Researcher: A glycine, with no side chain to shield its backbone, sits in a loop between two helices at this site. The target is an HTH domain-containing protein from Halovenus, and the binder is an antibody Fv.

Target: MSEHGRETTYGLEDVTAVFEAREDYAEPLTATEVADELGCSRRTALNKLHDLESETDLTSKTVGARSRVWWIPVHV

Starting design: VH: QVQLQESGPGLVAPSQSLSITCTVSGFSLTSHIVNWVRQPPGKGLEWLGMISPSGITTYNSALKSRLSISKDNSKSQVFLKMNSLHTDDTARYYCARRDGLRFDYWGQGTTVTVSS VL: DIVLTQSPASLSASVGETVTITCRASGNVNKNLAWYQQKQGKSPQLLVYYASNLADGVPSRFSGSGSGTQYSLKINSLQPDDFGSYYCQHLDDPPYTFGGGTKLEIK

Here is the predicted structure of the unmutated complex.
């Protein structure tokens, strides 16, 4: 068991695995879609997506007026 | 028609390991989380853990050192393994599908008795 | 981990009465709270999800309410078929813990 209670249920590799399970790693996903895959709240998924974006090549973009999507870029 | 069915050993000796299989139909293991829940005789429900569509596992913190959940998507099977069994592990074991914010389908459960 | 405390642990009531069962969470579960009915020898059956949404086929005499850390299941006009055990469960972030249960006996 970890220190301060479990800091989070999910590590960054768990979030990455959501994208890597797709046929196309670059398939854009919303925070809600990631939350549904992980079995966590949208709030938790959003926090993890922001962390992963800051630490990896995970990319995001606002689509329309109010939706944000994330994906792992394809390297050429 | 979504169905889940548990299959387990019935009787197991203490200190041995428990293996239970949940066979699902009517949905894909790549689309839904499957959870494990147990209920000792005459007692309440205890969540044990889950496996996500992408294979991420999360466990009951009190039991996690003894639990392992895995699956075979192509066989539509989810596996629960529990090591170092104690008589307190006697229970009915269920698998259940999570859909959105609910466990909407449950198996009928399989009883496991841990006895010397 | 979130601990869910149900009260009462057991309850006796007559057909036609109205009863309320409570579930207190040790932290905010953001309405991600479900209620189940379990008849003896059977699997749990979903009654309510997201604090107040009735599952398909559940009679309207059942209702759920609450937010934050305090939730309730109310059963109006009890029927003989309503006896059994009732459990709350949160589905916010895992682990998805259950309450200790409430046994409802019909007089």
């Amino acid at each position: 068991m970890s220190e301060h209670g479990r800091e989070t249920t999910y590590g960054l590799e768990d979030v990455t695995a959501v994208f890597e399970a797709r046929e196309d790693y670059a398939e854009p996903l919303t925070a809600t879609e990631v939350a549904d895959e992980l079995g966590c709240s949208r709030r938790t998924a959003l926090n993890k997506l922001h962390d992963l974006e800051s630490e990896t090549d995970l990319t995001s973009k606002t689509v329309g007026a109010r939706s944000r999507v994330w994906w792992i870029p394809v390297h050429v | 028609q979504v169905q889940l069915q548990e299959s387990g050993p019935g009787l197991v000796a203490p200190s041995q390991s428990l293996s239970i299989t949940c066979t699902v139909s009517g949905f894909s293991l790549t689309s839904h989380i499957v959870n494990w829940v147990r209920q000792p005789p005459g007692k309440g429900l205890e969540w044990l853990g889950m496996i996500s569509p992408s294979g991420i596992t999360t466990y009951n913190s009190a039991l996690k050192s003894r639990l392992s959940i895995s699956k075979d998507n192509s066989k539509s099977q989810v596996f629960l393994k529990m090591n170092s069994l104690h008589t307190d592990d006697t229970a009915r074991y269920y698998c259940a599908r999570r859909d959105g914010l609910r466990f909407d389908y449950w198996g009928q459960g399989t009883t496991v008795t841990v006895s010397s | 981990d979130i601990v869910l405390t149900q009260s009462p642990a057991s309850l006796s009531a007559s057909v036609g009465e109205t009863v309320t069962i409570t579930c207190r969470a040790s932290g905010n579960v953001n309405k991600n709270l479900a209620w189940y009915q379990q008849k003896q020898g059977k699997s749990p059956q979903l009654l309510v999800y997201y604090a107040s949404n009735l599952a398909d086929g559940v009679p309207s005499r059942f209702s759920g309410s609450g937010s934050g850390t305090q939730y309730s299941l109310k059963i109006n006009s009890l029927q003989p078929d309503d006896f059994g055990s009732y459990y709350c469960q949160h589905l916010d972030d895992p682990p998805y813990t259950f309450g200790g249960g409430t046994k409802l006996e019909i007089k």

How do they meet?

Modeller: The structures and binding effects are all computed, not measured, and may be mistaken. Numbering is sequential along each chain; residues marked heavy or light are the antibody's, and the rest are the target's.

That glycine, Gly39, has backbone hydrogen bonds with heavy Arg98 and light Tyr96. Light Pro94 rests against Tyr10 and Cys40, while light Asp92 and light Asp93 form salt bridges with Arg43. Heavy CDR2 touches Thr9, Asp14 and Glu37.

Researcher: Heavy Ser52 only grazes Glu37, and light Pro94 lies against Tyr10 and Cys40. Does the antibody attach better after heavy Ser52Asn + light Pro94Phe?

Modeller: No, it is predicted to attach far less well. No reliable pose emerges. Phenylalanine may crowd the proline's niche, but the mutations cannot be judged separately. The start remains the running best.

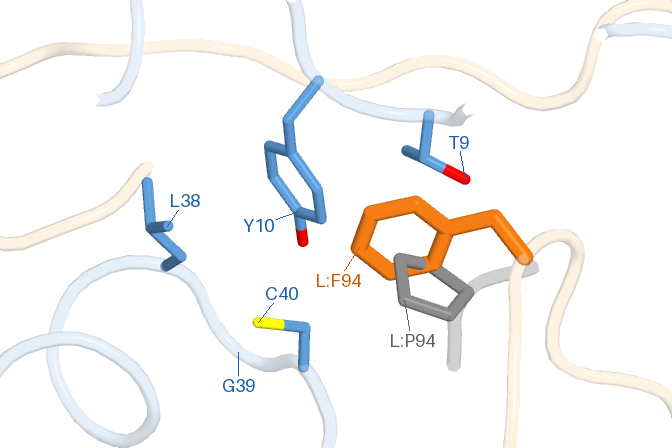
Light Pro94Phe is overlaid on the earlier pose near Tyr10 and Cys40, with the old side chain gray, the new one orange and target residues blue. Dashes in these pictures mark polar contacts in a single prediction; the text goes by what most predictions agree on, which may be fewer bonds.

Researcher: In which direction does heavy Ser52Arg, at that same serine beside Glu37, push binding?

Modeller: Sharply downward in the prediction, with no dependable pose. A nearby glutamate might seem to invite arginine, but there may be too little room.

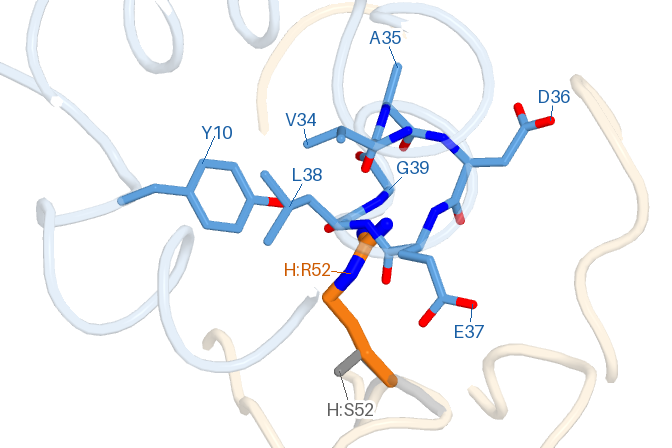
Heavy Ser52Arg is overlaid on the earlier pose near Asp36, Glu37 and Leu38.

Researcher: Heavy Arg98, in CDR3, touches Gly39 and hydrogen-bonds to its backbone. Is heavy Arg98Trp likely to reinforce the interaction?

Modeller: Yes, reinforcement is predicted, and this becomes the running best. Tryptophan lies across Asp36, Gly39 and Cys40, where exposed backbone plausibly suits a flat ring. The pose shifts: heavy Ser52 hydrogen-bonds to Glu37, and heavy Ile56 moves from Asp14 to Val18. Light Asp92 loses its salt bridge, and light Asp93 its bond to the Ser41 backbone.

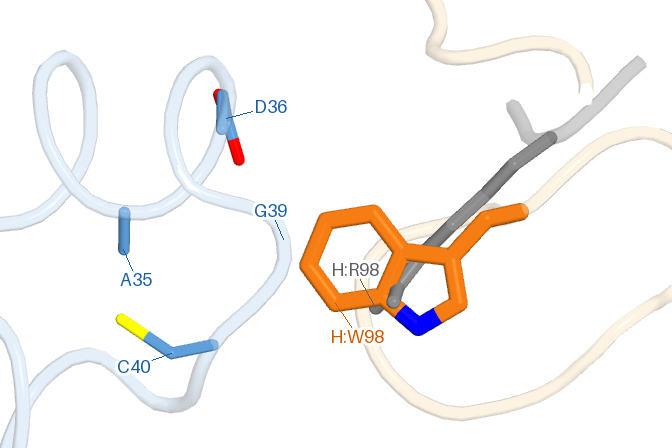
Heavy Arg98Trp is shown with Asp36, Gly39 and Cys40.

Researcher: Light Tyr96, in CDR3, also rests on Gly39 and bonds to its backbone. Is attachment better after light Tyr96Arg?

Modeller: No, the modelled attachment is weaker, so tyrosine stays. Arginine keeps both interactions, and the shifted pose brings light Asp93 against Thr44. The contacts do not explain the decline.

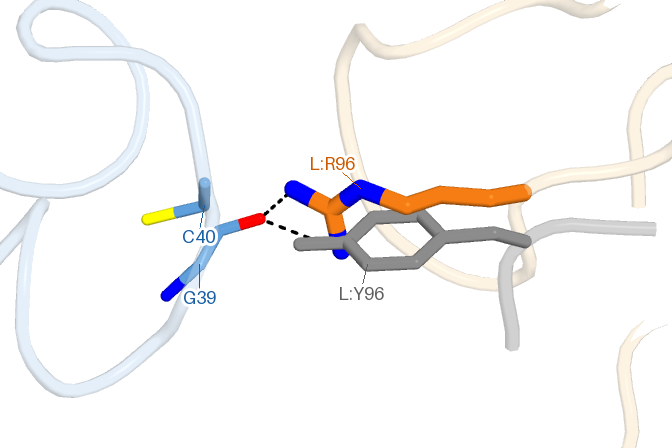
Light Tyr96Arg is shown with Gly39 and Cys40.

Researcher: Heavy Ile33, in CDR1, skims Asp36 through Gly39, while light Tyr96 holds Gly39. Which way does heavy Ile33Lys + light Tyr96Leu move binding?

Modeller: Far downward, by prediction, and the pose is uncertain. Leucine cannot supply tyrosine's hydrogen bond, and lysine may bury a charge. Either could be responsible, and neither is kept.

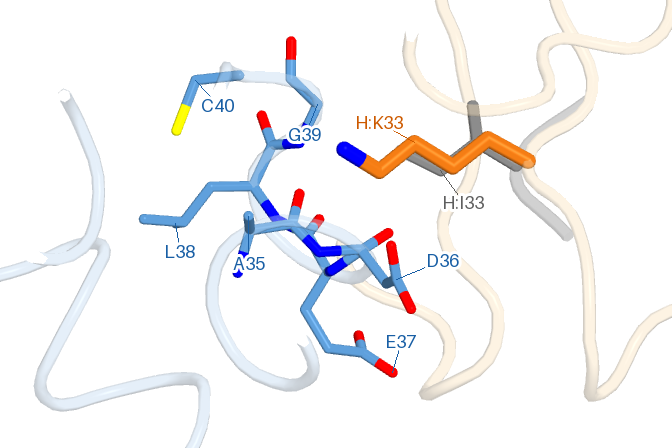
Heavy Ile33Lys is overlaid on the earlier pose near Asp36, Glu37, Leu38 and Gly39.

Researcher: Light Asn30, in CDR1, has no lasting contact, and light Asp92, in CDR3, now just brushes Gly39, Cys40 and Ser41. Should light Asn30Tyr + light Asp92Glu strengthen the interaction?

Modeller: Yes, it is expected to, and both join the running best. The tyrosine leans on Arg43. The glutamate pairs backbone to backbone with Ser41 and hydrogen-bonds to Ser41 and Thr44, while light Asp93 settles against Cys40 and Thr44. Greater reach may help at both positions, though their shares are unknown.

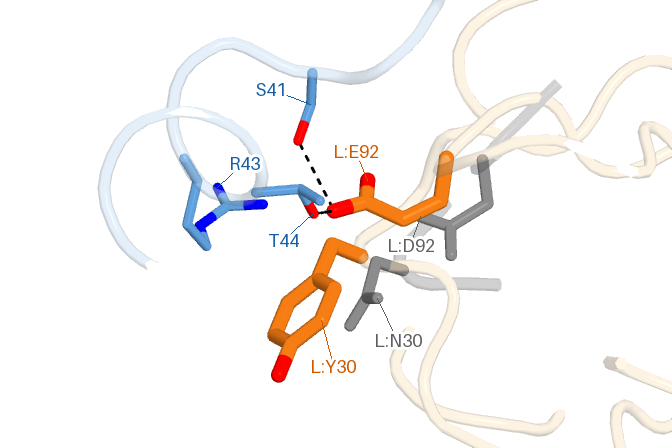
Light Asn30Tyr + light Asp92Glu is shown with Ser41, Arg43 and Thr44.

Researcher: Neither heavy Thr58 in CDR2 nor light Pro95 in CDR3 now touches the target consistently. Does heavy Thr58Ile + light Pro95Met attach better?

Modeller: Yes, it attaches better in the prediction, and the pair is carried forward. Isoleucine meets Thr9, Tyr10 and Leu38, and methionine meets Thr9. From the framework, heavy Trp47 touches Thr9 and light Asp1 hydrogen-bonds to it. Heavy Met50 reaches Leu38, though light Asp93 loses a salt bridge with Lys48. Together the mutations probably bury more nonpolar surface.

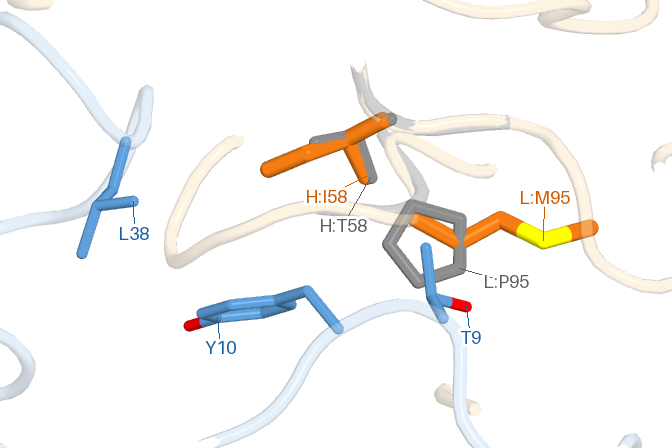
Heavy Thr58Ile + light Pro95Met is shown with Thr9, Tyr10 and Leu38, the old binder overlaid on the new pose.

Researcher: Where does heavy Ile33Val send binding, trimming the side chain that skims Asp36 through Gly39?

Modeller: Predicted binding goes down, so isoleucine stays. Valine grazes only Asp36 and Gly39, although heavy Trp98 picks up contact with Cys40. The missing methyl group may fill useful space, but such faint contacts are thin evidence.

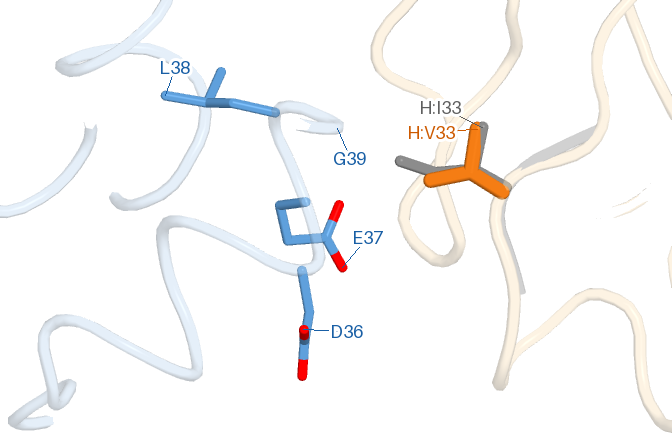
Heavy Ile33Val is shown with Asp36, Glu37, Leu38 and Gly39.

Researcher: Heavy Ile56 sits against helical Ala17 and Val18, and light Tyr96 bonds to Gly39. Is heavy Ile56Phe + light Tyr96Phe likely to reinforce the interaction?

Modeller: No, it is predicted to undermine it severely, leaving no trustworthy pose. The heavy-chain ring may be too bulky for the helix, and the light chain loses a hydrogen-bonding hydroxyl. Neither effect is isolated.

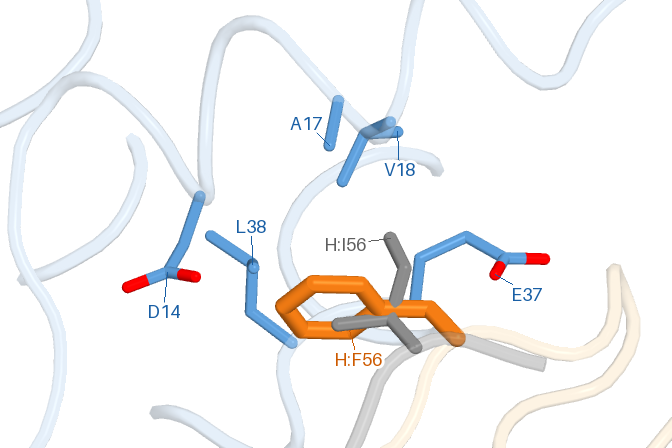
Heavy Ile56Phe is shown with Asp14, Ala17 and Val18.

Researcher: In the running best, light Glu92 bonds to Ser41 and Thr44 and also forms a salt bridge with Arg43. Does light Glu92Gln improve attachment?

Modeller: No, computed attachment is far poorer. Glutamine keeps only a hydrogen bond to Thr44. The pose shifts, and heavy Trp47, heavy Ile58 and light Asp1 all lose Thr9. Since glutamine is nearly glutamate's size, the charge probably matters.

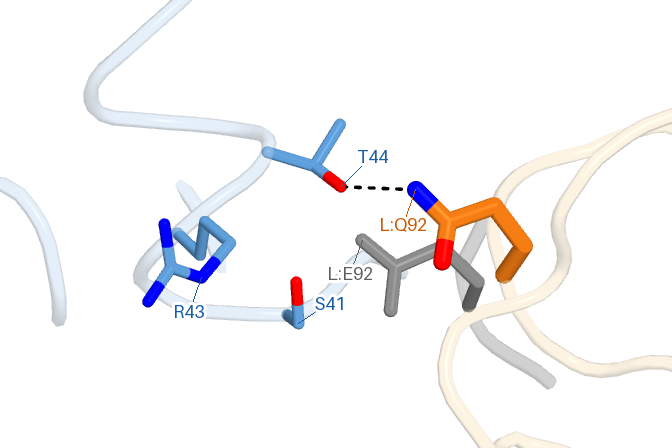
Light Glu92Gln is shown with Ser41, Arg43 and Thr44.

Researcher: Light Pro94, in CDR3, now nestles against Tyr10 and Gly39. In which direction does light Pro94Tyr push binding?

Modeller: Steeply downward, as modelled. Tyrosine does hydrogen-bond to Asp14, touch Leu38 and pair its backbone with Gly39, and other contacts appear, including a salt bridge from light Asp93 to Lys48. But heavy Ile58 loses Thr9 and Tyr10, and heavy Trp47 loses Thr9. The ring seems to displace packing worth more than it adds.

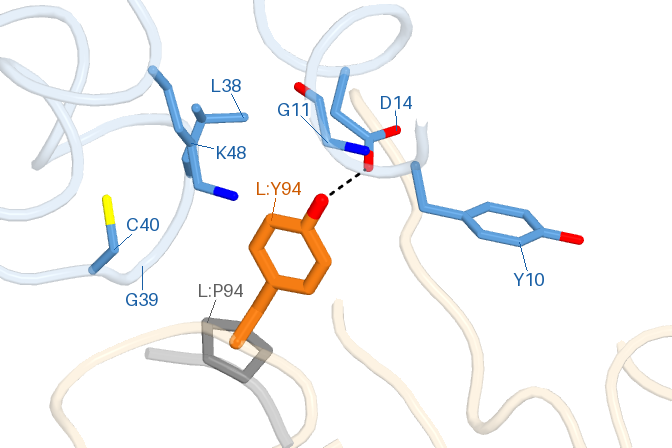
Light Pro94Tyr is shown with Tyr10, Asp14, Leu38 and Gly39.

Researcher: Would light Pro94Trp, at the same spot against Tyr10 and Gly39, reinforce the interaction?

Modeller: No, a large weakening is expected, with no convincing pose. Every aromatic tried here is in a much poorer variant, suggesting that proline's compactness or rigidity matters.

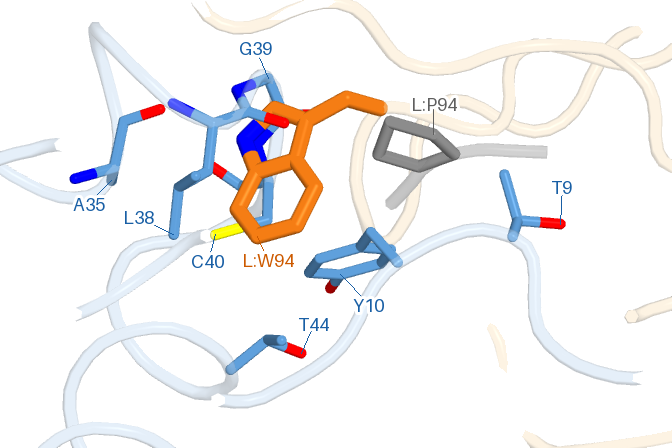
Light Pro94Trp is overlaid on the earlier pose near Tyr10, Gly39 and Cys40.

Researcher: Does the antibody attach better when light Glu92Ile replaces the partner of Ser41, Arg43 and Thr44?

Modeller: No, far less well by prediction. Isoleucine's backbone bonds to Ser41 and Thr44, but the side-chain bonds and salt bridge vanish. Light Asp1 loses its bond to Thr9, and light Asp93 its bond to Tyr10 and contact with Cys40. This polar patch again appears to need the carboxylate.

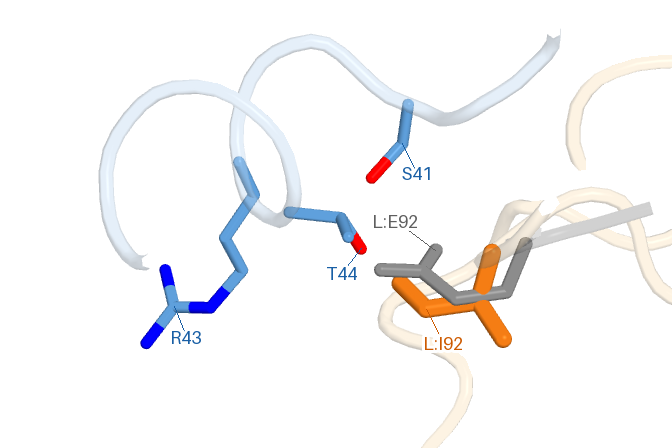
Light Glu92Ile is shown with Ser41, Arg43 and Thr44.

Researcher: Heavy Ser54, in CDR2, hydrogen-bonds to Glu37 through both backbone and side chain. Which way does heavy Ser54Asp take binding?

Modeller: Far downward in the prediction, without a reliable pose. Aspartate probably repels Glu37 where serine donates a hydrogen bond.

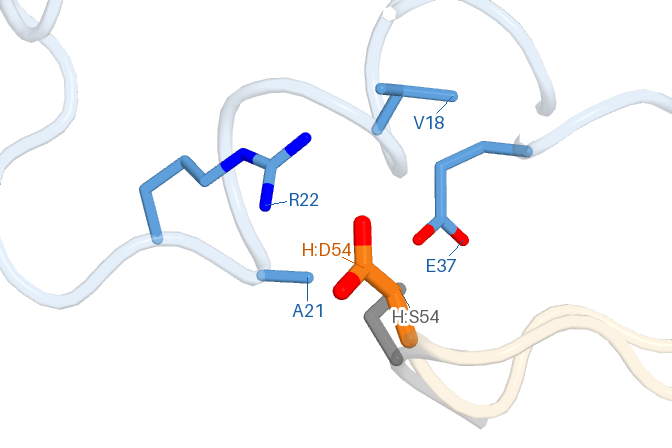
Heavy Ser54Asp is overlaid on the earlier pose near Ala21, Arg22 and Glu37.

Researcher: Light Asn32, in CDR1, hardly reaches Ser41. Is light Asn32Leu likely to strengthen the interaction?

Modeller: No, it is predicted to leave it about as is, and the running best stands. Leucine also just brushes Ser41, so neither side chain seems to contribute much.

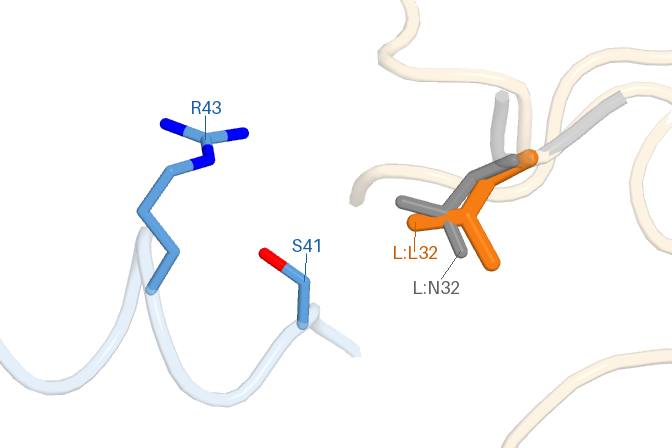
Light Asn32Leu is shown with Ser41 and Arg43.

Researcher: Heavy Pro53, in CDR2, rests on Glu37, and light Tyr30 on Arg43. Is attachment better after heavy Pro53Leu + light Tyr30Trp?

Modeller: No, the computed attachment is far worse. Both replacements keep the same partners, so the contacts offer no explanation. Losing proline might loosen its loop, but tryptophan could equally be responsible.

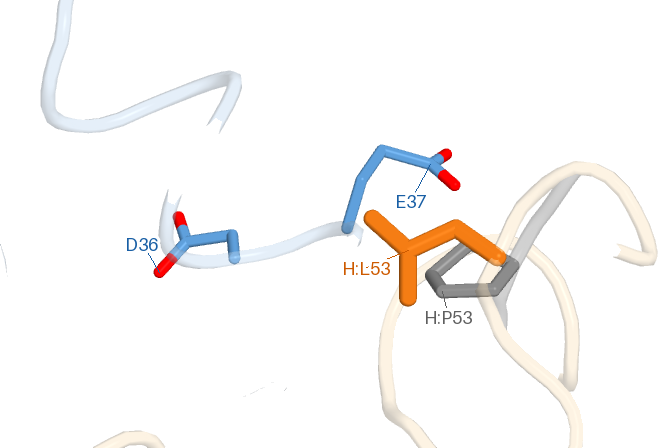
Heavy Pro53Leu is shown with Asp36 and Glu37.

Researcher: Which design is best overall?

Modeller: The one carrying heavy Thr58Ile + heavy Arg98Trp + light Asn30Tyr + light Asp92Glu + light Pro95Met. It is predicted to bind far better than the start, with a confidently modelled interface.

Final design: VH: QVQLQESGPGLVAPSQSLSITCTVSGFSLTSHIVNWVRQPPGKGLEWLGMISPSGITIYNSALKSRLSISKDNSKSQVFLKMNSLHTDDTARYYCARWDGLRFDYWGQGTTVTVSS VL: DIVLTQSPASLSASVGETVTITCRASGNVYKNLAWYQQKQGKSPQLLVYYASNLADGVPSRFSGSGSGTQYSLKINSLQPDDFGSYYCQHLEDPMYTFGGGTKLEIK

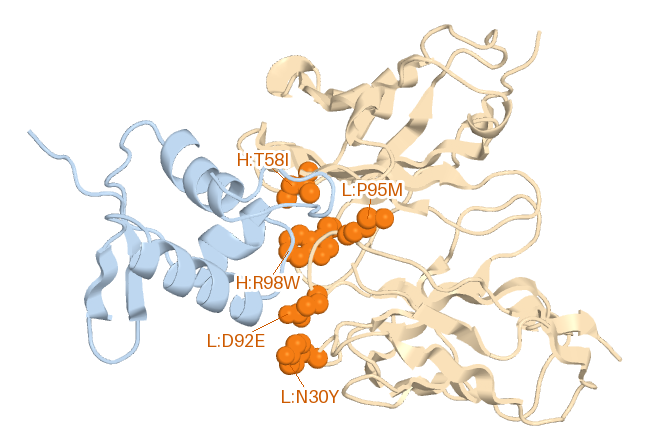
The whole final complex shows the target in pale blue and the binder in pale orange, with side chains that differ from the start as orange spheres.

Researcher: What does this target want from a binder?

Modeller: The predictions favor aromatic cover over Gly39, from heavy Trp98 and from light Tyr96, which also bonds to its backbone. At Ser41, Arg43 and Thr44 they favor a long acidic side chain, light Glu92, with light Tyr30 alongside. Around Thr9, Tyr10 and Leu38 they favor nonpolar packing from heavy Ile58 and light Met95, supported only as a pair. Glu37 suits small hydrogen-bond donors, heavy Ser52 and heavy Ser54, while heavy Ile56 covers Ala17 and Val18.

They argue against aromatics in place of light Pro94, arginine in place of heavy Ser52 or light Tyr96, an acid facing Glu37, shortening heavy Ile33, and removing the charge of light Glu92. New contacts appear to be a poor trade when they cost the packing around Thr9 and Tyr10.